# A two-helix minibinder against deazaflavin-dependent nitroreductase

The starting design was a 64-residue minibinder whose two helices both lay against the target, a deazaflavin-dependent nitroreductase from Mycobacteriales.

Target sequence: MLAWGSMDQESVDIPEHLRYRDGQYVFERFAGTAATTASLRTRQRFTRFLRAIHRPWFAVRMPDGVAELTTVTRKSGQPRSTLVRAYRDGQRACLMSIAGEHALWLKNIRADPHITLRFRGTTLSGAARDPRDDEERRAIADAFCQTHPFDYMENMFHRRGLPNRQKIVELHKAWLDGGTALILEAD

Starting binder: DKKEKEKEFRKLMEQFAKAFDKFIDEFEELKKSGKGNKKKDKKFLIIFIIFINIKYLLYYFFFR

Computed backbone of the complex, before any changes:
């Protein structure tokens, strides 16, 4: 059996400047600027802005590493959809919040764990949960460190300089460390 | 064919990354120097949106 990728993600250390806590992520290229001290509201407004620009493109074709998540809103009970970083492996998937527990969709999941993830060509529904042990946490890391072409495009947006596999893996591991990842078991 | 498309895409993303880095650096220098104003902030936002759309145009050109 061939190993996934030429560089095992376990061997890649997270640079200290990429580490963050409590979902307080700041893009590397904006470190040391006013964005470093931006309020949660400002970061949420920026995220909504980016989503509005991205949504038409993803409607054409969902990239590898992105899915449309549908949750039940905790206040109204109505469905709400958003785009998330997610990977599928058969009837199982993982999804991740860079902002950790601050993400509204994650708060919805904490109240009602039944979700739908729409990938390109496949939709899964079921209950989302935290990873149970280190084996599941490793599987999530392996999935998020696959480095598809979409990851190269997005890495240059987050990090300075030329994108490469090591920089992508460093960033995604930092997201998993500072954010929150969940597993979906399909019904 | 697919391998060749990925190689060409990565090459273009490298050129894009250099241009984006330069664009961001110029804006941050304007802010630090105090030479920024609301007109320049709006220009920055427009160019920023253009960069985002260009990167998606490139992505979907190669991976449609």
């Amino acid at each position: 059996m061939l190993a996934w990728g030429s560089m095992d993600q376990e061997s890649v250390d997270i640079p200290e400047h990429l580490r963050y806590r409590d979902g307080q992520y700041v893009f590397e290229r904006f470190a040391g600027t006013a964005a470093t001290t931006a309020s949660l509201r400002t970061r949420q407004r920026f995220t909504r802005f980016l989503r509005a620009i991205h949504r038409p493109w993803f409607a054409v074709r969902m990239p590898d590493g992105v899915a449309e998540l549908t949750t039940v809103t905790r206040k109204s009970g109505q469905p709400r959809s958003t785009l998330v970083r997610a990977y599928r492996d058969g009837q199982r998937a993982c999804l991740m919040s860079i902002a950790g527990e601050h993400a509204l969709w994650l708060k919805n999941i904490r109240a009602d764990p039944h979700i739908t993830l729409r990938f390109r060509g496949t939709t899964l529904s079921g209950a989302a949960r935290d990873p149970r042990d280190d084996e599941e946490r490793r599987a999530i890391a392996d999935a998020f460190c696959q480095t598809h072409p979409f990851d190269y495009m997005e890495n240059m947006f987050h990090r300075r300089g030329l994108p490469n596999r090591q920089k992508i893996v460093e960033l995604h591991k930092a997201w998993l460390d500072g954010g929150t990842a969940l597993i979906l078991e399909a019904d | 064919d697919k391998k060749e498309k990925e190689k060409e895409f990565r090459k273009l993303m490298e050129q894009f990354a250099k241009a984006f880095d330069k664009f961001i650096d110029e804006f941050e220098e304007l802010k630090k120097s105090g030479k920024g104003n609301k007109k320049k902030d709006k220009k920055f936002l427009i160019i920023f949106i253009i960069f985002i759309n260009i990167k998606y145009l490139l992505y979907y050109f190669f991976f449609r």

Binder helix 1 ran across the target from Pro149 and Tyr152, past Met156 and Leu162, to Arg29 and Phe30. Helix 2 returned over a largely hydrophobic surface that included the target's Phe49, Ile53, Trp57 and Met153. All structures and binding changes described here were predicted by computation, and none was checked by measurement.

## Helix 1 and the target's loops

The Lys18Ser/Asp21Tyr/Ile24Leu mutant was predicted to bind far less tightly than the starting design. It could not be placed reliably on the target, so only the old contacts offered clues. Lys18 had rested on target Leu162 and Ile24 on target Phe30, while Asp21 had formed a salt bridge with target Arg29 and a hydrogen bond to the Gly161 backbone. A bulky tyrosine may have fitted that polar site poorly, but the mutations were not separated.

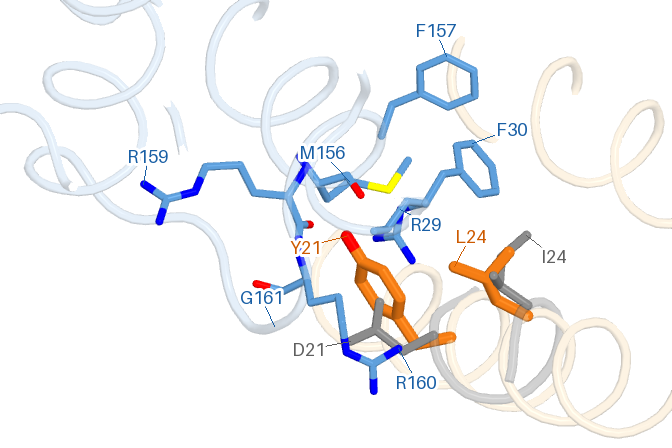
Asp21Tyr and Ile24Leu laid onto the earlier design's pose near target Arg29, Phe30 and Gly161, with old side chains gray, new ones orange and target residues blue. Throughout, dashed lines are the polar contacts of just the one model drawn; some don't hold up in repeat predictions, and the text doesn't count them.

The computed consequence of Arg10Glu was essentially preserved binding. Arg10 had lain against target Tyr152, whereas the glutamate only grazed target Leu162. Reversing the charge made little difference, suggesting that the arginine was dispensable. The starting design remained the running best.

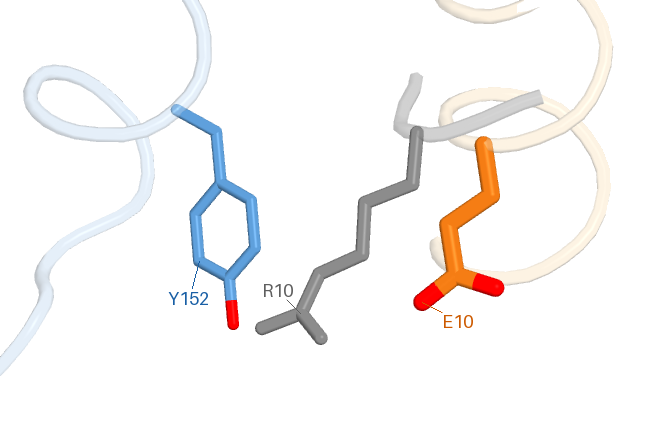
Arg10Glu beside target Tyr152.

With Arg10Glu/Glu14Gln/Ile24Met, predicted affinity increased, and this mutant became the running best. Glu10 now lay against target Tyr152, and Met24 kept the contact with target Phe30. Gln14 still touched target Leu162 but also reached Pro163 and hydrogen-bonded to its backbone. An amide can donate a hydrogen bond to a carbonyl, which a charged glutamate cannot. That was a plausible source of the gain, although Glu14Gln was not tested alone.

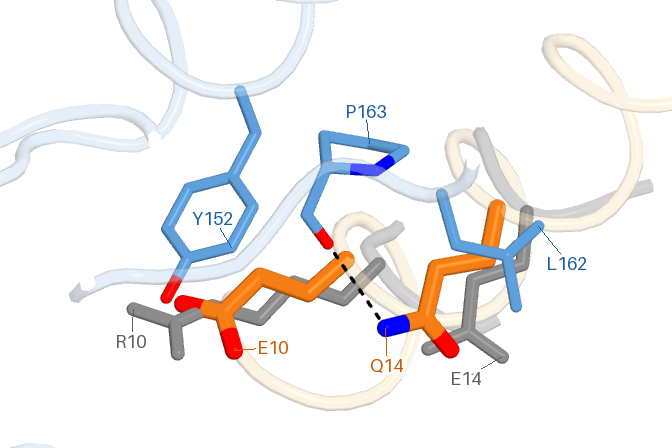
Glu14Gln and Arg10Glu with target Tyr152, Leu162 and Pro163.

## The hydrophobic surface between the partners

Modelled binding with Glu10Lys/Ile49Leu/Tyr59Arg worsened greatly, and no dependable pose emerged. In the running best, Glu10 had touched target Tyr152, Ile49 had met target Phe49 and Ile53, and Tyr59 had nestled among target Pro63, Pro149, Phe150 and Met153. Putting a charged arginine into that nonpolar setting was probably costly, though the other mutations may have contributed.

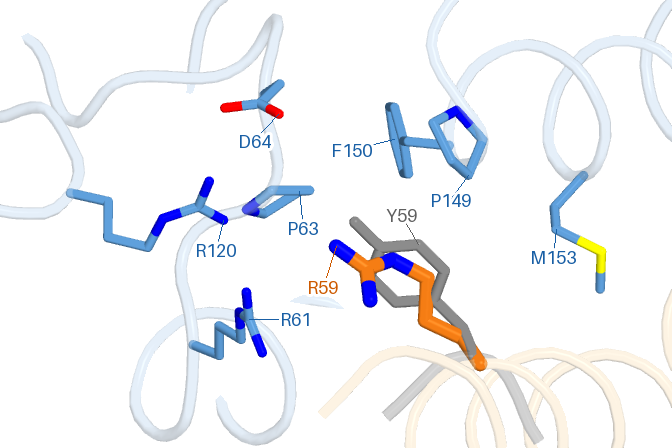
Tyr59Arg among target Pro63, Pro149, Phe150 and Met153.

Tyr59Ile alone reduced predicted binding. The isoleucine reached target Phe150 and Met153 but neither Pro63 nor Pro149, and binder Gln14 lost its hydrogen bond to target Pro163. Hydrophobicity alone seemed insufficient here, since a short, branched side chain could not span the surface that the ring had covered.

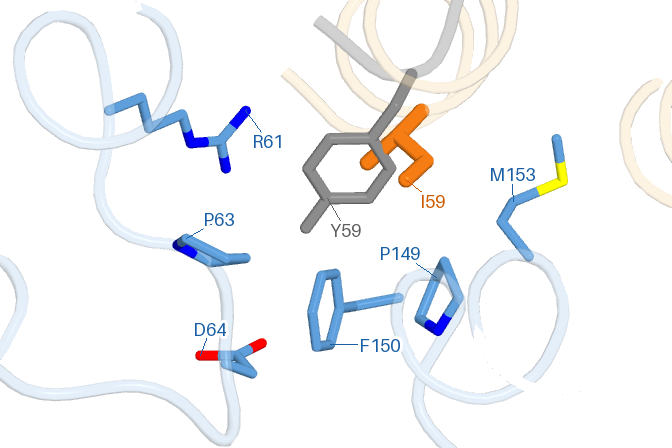
Tyr59Ile with target Pro63, Pro149, Phe150 and Met153.

The Glu10Leu/Phe20Tyr/Ile49Asp mutant's computed affinity sank below that of the running best. Leu10 left target Tyr152, Tyr20 kept target Phe157 but lost Arg29, and Asp49 kept target Ile53 but lost Phe49. The aspartate was a natural suspect, because a carboxylate gives up water at a cost that hydrophobic neighbors cannot repay.

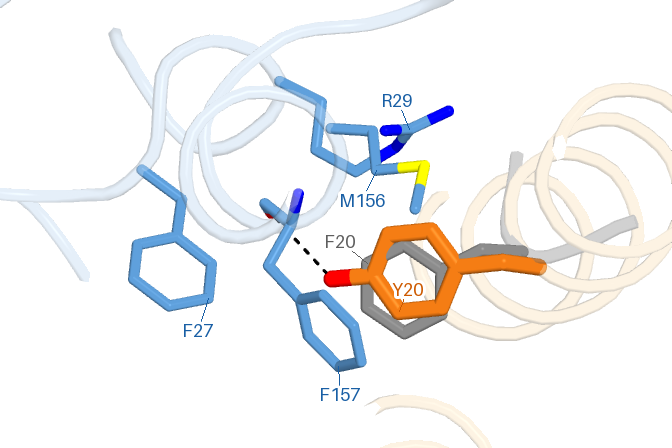
Phe20Tyr near target Arg29, Met156 and Phe157.

The Phe48Ile mutant was expected to bind about as tightly as the running best. Phe48 had packed against target Phe46, Leu50 and Phe157, while the isoleucine merely brushed Phe157. Binder Ala17 picked up target Pro163, but the contacts did not really explain why so much lost packing mattered so little. Phe48 was retained.

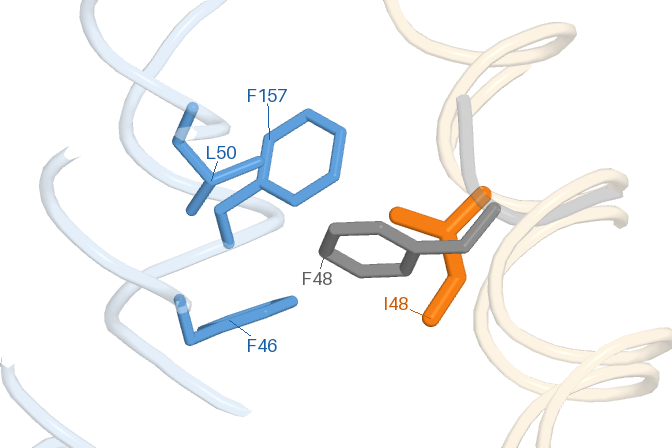
Phe48Ile with target Phe46, Leu50 and Phe157.

## The polar site at target Arg29 and the binder's aromatic residues

The predicted consequence of Asp21Asn was strengthened binding, making this mutant the running best. The salt bridge to target Arg29 became a hydrogen bond, and the bond to the target's Gly161 backbone survived. Binder Asp25 also lost its salt bridge with target Arg160. Salt bridges are not automatically gains, because charged groups must shed water to form them. A neutral amide of similar size may have satisfied the same partners more cheaply.

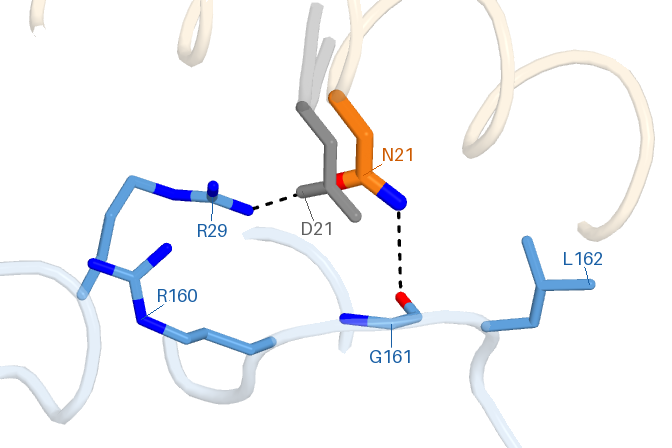
Asp21Asn with target Arg29, Arg160, Gly161 and Leu162.

With Tyr60Phe, computed affinity roughly matched the running best. Removing the hydroxyl removed hydrogen bonding to the backbone of target Trp57 and Arg61, but the ring still leaned on both residues. The ring therefore seemed to supply most of this position's value. Tyr60 stayed.

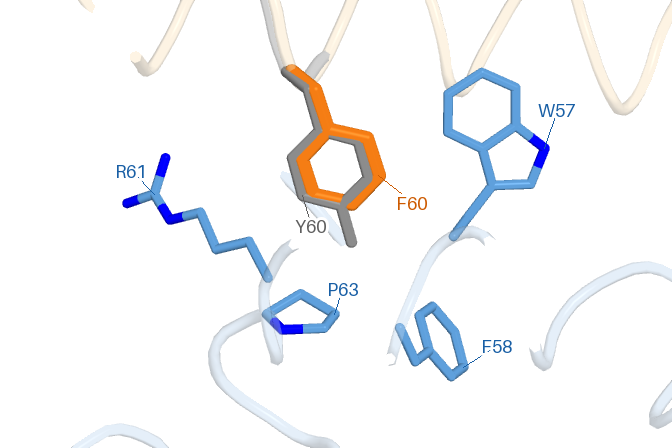
Tyr60Phe beside target Trp57, Phe58, Arg61 and Pro63.

Predicted binding with Phe20Tyr held, and the mutation was not carried forward. Either ring sat against target Met156 and Phe157, so the hydroxyl appeared to be tolerated without helping. This made Phe20Tyr a less likely cause of the earlier loss with Glu10Leu/Phe20Tyr/Ile49Asp.

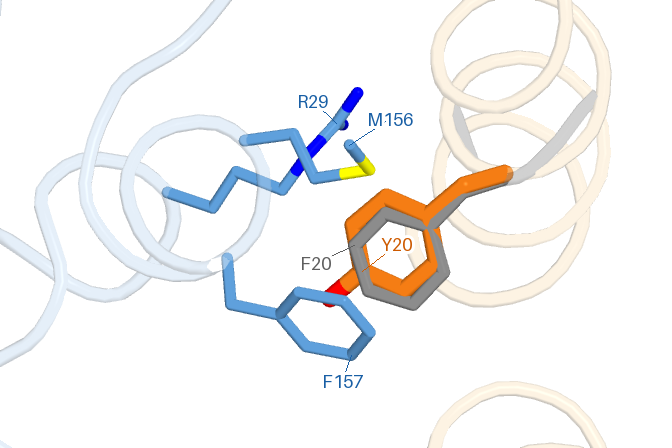
Phe20Tyr with target Arg29, Met156 and Phe157.

Phe63His reduced binding in the model. Both side chains touched target Pro149, and binder Tyr59 even regained target Phe150, so no missing contact accounted for the decline. The smaller, more polar histidine ring may simply have been a poorer partner for proline's hydrocarbon surface.

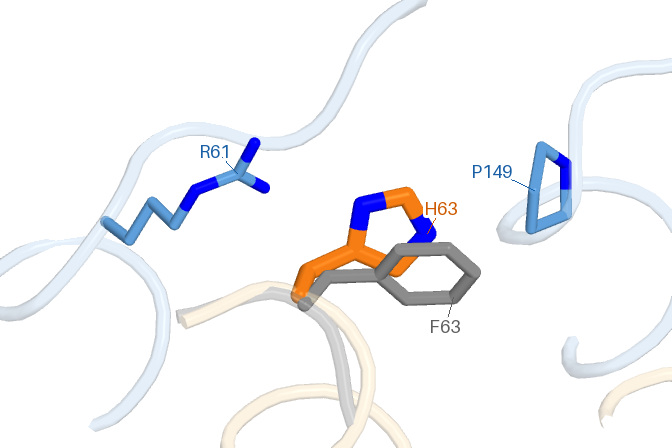
Phe63His near target Arg61 and Pro149.

The Glu28Gln/Ile49Phe/Tyr59Phe mutant's predicted affinity fell below that of the running best. Gln28 exchanged a salt bridge with target Arg160 for a hydrogen bond to the Arg29 backbone. The new ring at binder position 49 met target Ile53 instead of Phe49, while Phe59 kept the tyrosine's contacts with target Pro63 and Met153. The lost charge pair and the added bulk were both possible causes.

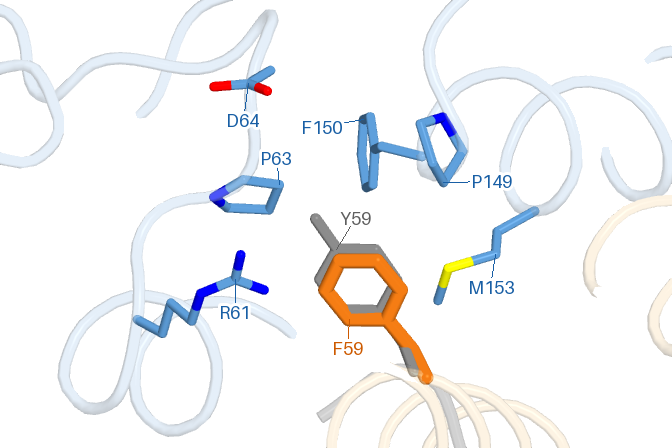
Tyr59Phe with target Pro63, Pro149, Phe150 and Met153.

## The binder's two ends and the contacts between them

The Glu6Met mutant was predicted to bind more tightly and became the running best. Glu6 had touched only target Pro149, whereas methionine spread across His148, Pro149 and Tyr152. Nearby, binder Glu10 gained a hydrogen bond to target Tyr152, although binder Tyr56 lost one to target Glu154. A flexible, nonpolar side chain probably suited this cluster of rings better than a carboxylate.

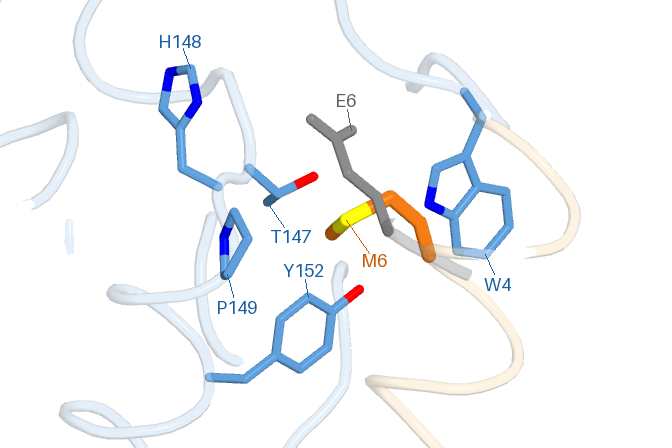
Glu6Met with target Trp4, His148, Pro149 and Tyr152.

The modelled consequence of Tyr60Phe in this new background was preserved binding. The ring stayed against target Trp57, Val60 and Arg61, while the hydroxyl's hydrogen bonding disappeared, as did the backbone bond from binder Phe63 to target Arg61. Packing again seemed to matter more than these polar contacts, and Tyr60 was kept.

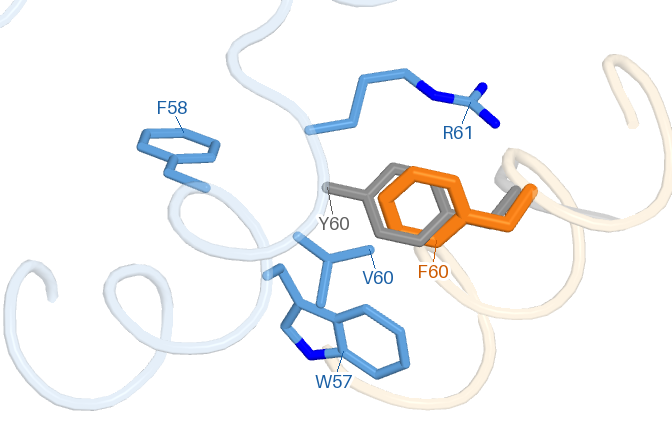
Tyr60Phe beside target Trp57, Val60 and Arg61.

With Phe9Leu/Glu28Gln/Ile52Val, predicted affinity decreased sharply. Phe9 had bridged target Pro149, Tyr152 and Met153, but leucine made no lasting contact, and binder Met6 and Glu10 lost interactions with Tyr152 too. Gln28 again gave up the salt bridge to target Arg160, while Val52 touched target Ile53 and Phe157. The loosening around Tyr152 suggested a role for the Phe9 ring, without isolating it.

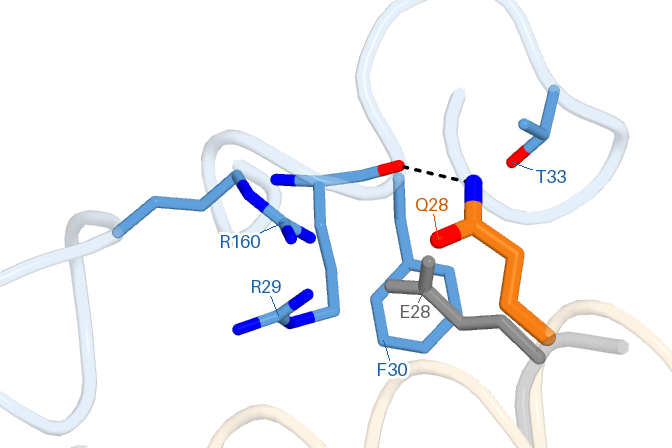
Glu28Gln near target Arg29, Phe30, Thr33 and Arg160.

Computed binding with Phe62Ile worsened. Neither side chain touched the target consistently, so the interface offered no explanation. Any effect may have been indirect, perhaps because isoleucine, which branches close to the backbone, supported the end of binder helix 2 less well.

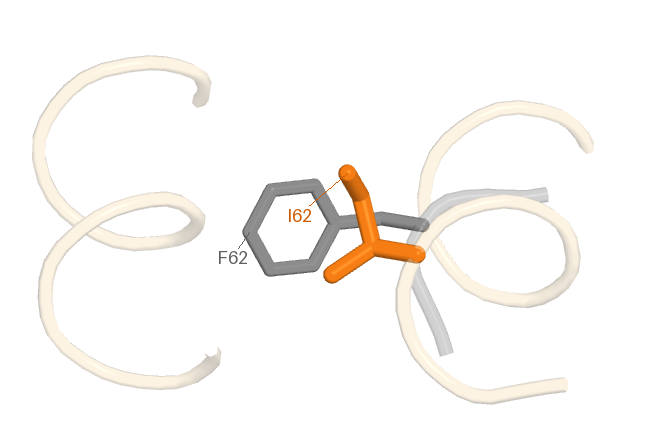
Phe62Ile, with no target residue close enough to be drawn.

Ile52Val/Tyr60Phe/Arg64Ser greatly reduced predicted binding. Val52 kept target Ile53 and added Phe157. Phe60 lost its hydrogen bonding and its contact with target Val60, and Ser64 skimmed target Arg61 where the arginine had made no stable contact. Binder Met6 and Glu10 also let go of target Tyr152. Tyr60Phe alone had been tolerated, whereas both mutants containing Ile52Val fared much worse and lost contacts with Tyr152. The smaller valine may have altered how the helices sat, but it was never tested alone.

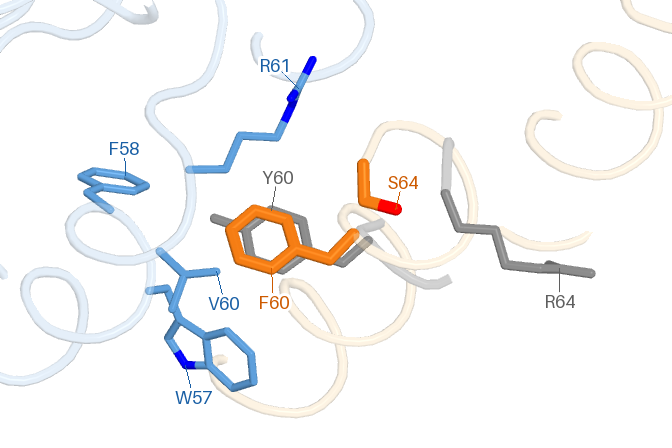
Tyr60Phe and Arg64Ser near target Trp57, Val60 and Arg61.

## The whole interface

The best design overall carried Glu6Met/Arg10Glu/Glu14Gln/Asp21Asn/Ile24Met. It was predicted to bind far better than the starting design, with a confidently modelled interface.

Final binder: DKKEKMKEFEKLMQQFAKAFNKFMDEFEELKKSGKGNKKKDKKFLIIFIIFINIKYLLYYFFFR

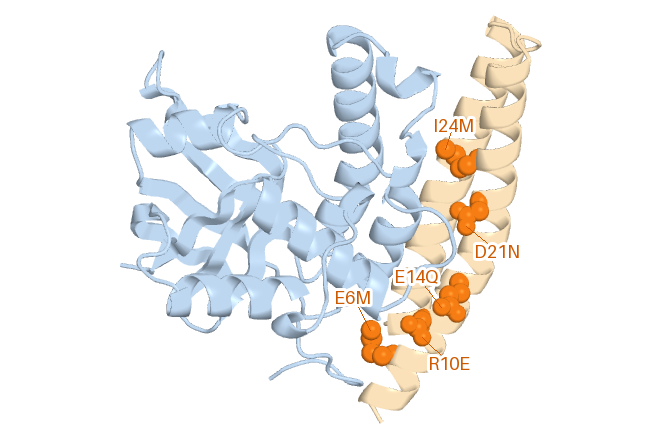
The final complex, with the target pale blue, the binder pale orange and the side chains that differ from the start as orange spheres.

The predictions favored broad nonpolar coverage of the target's Pro149, Tyr152 and Met153. Single mutations supported methionine at binder position 6, tyrosine over isoleucine at 59, and phenylalanine over histidine at 63, while Phe9 was supported only by a combined mutant. Along the target's loop from Gly161 to Pro163, the models favored neutral hydrogen-bonding amides, clearly at binder position 21 and more tentatively at 14.

Binder Tyr56 and Tyr60 lay against target Trp57, and binder Phe20 against target Met156 and Phe157. Either phenylalanine or tyrosine served at positions 20 and 60. Position 48 tolerated isoleucine, and position 10 accepted arginine or glutamate.

The predictions argued against shrinking the ring at binder position 59, making position 63 more polar, or swapping Phe62 for isoleucine despite its distance from the target. With evidence only from combined mutants, they also favored keeping the binder's Glu28, Ile49 and Ile52, and avoiding a bulky residue at 21 or a charge at 49 or 59.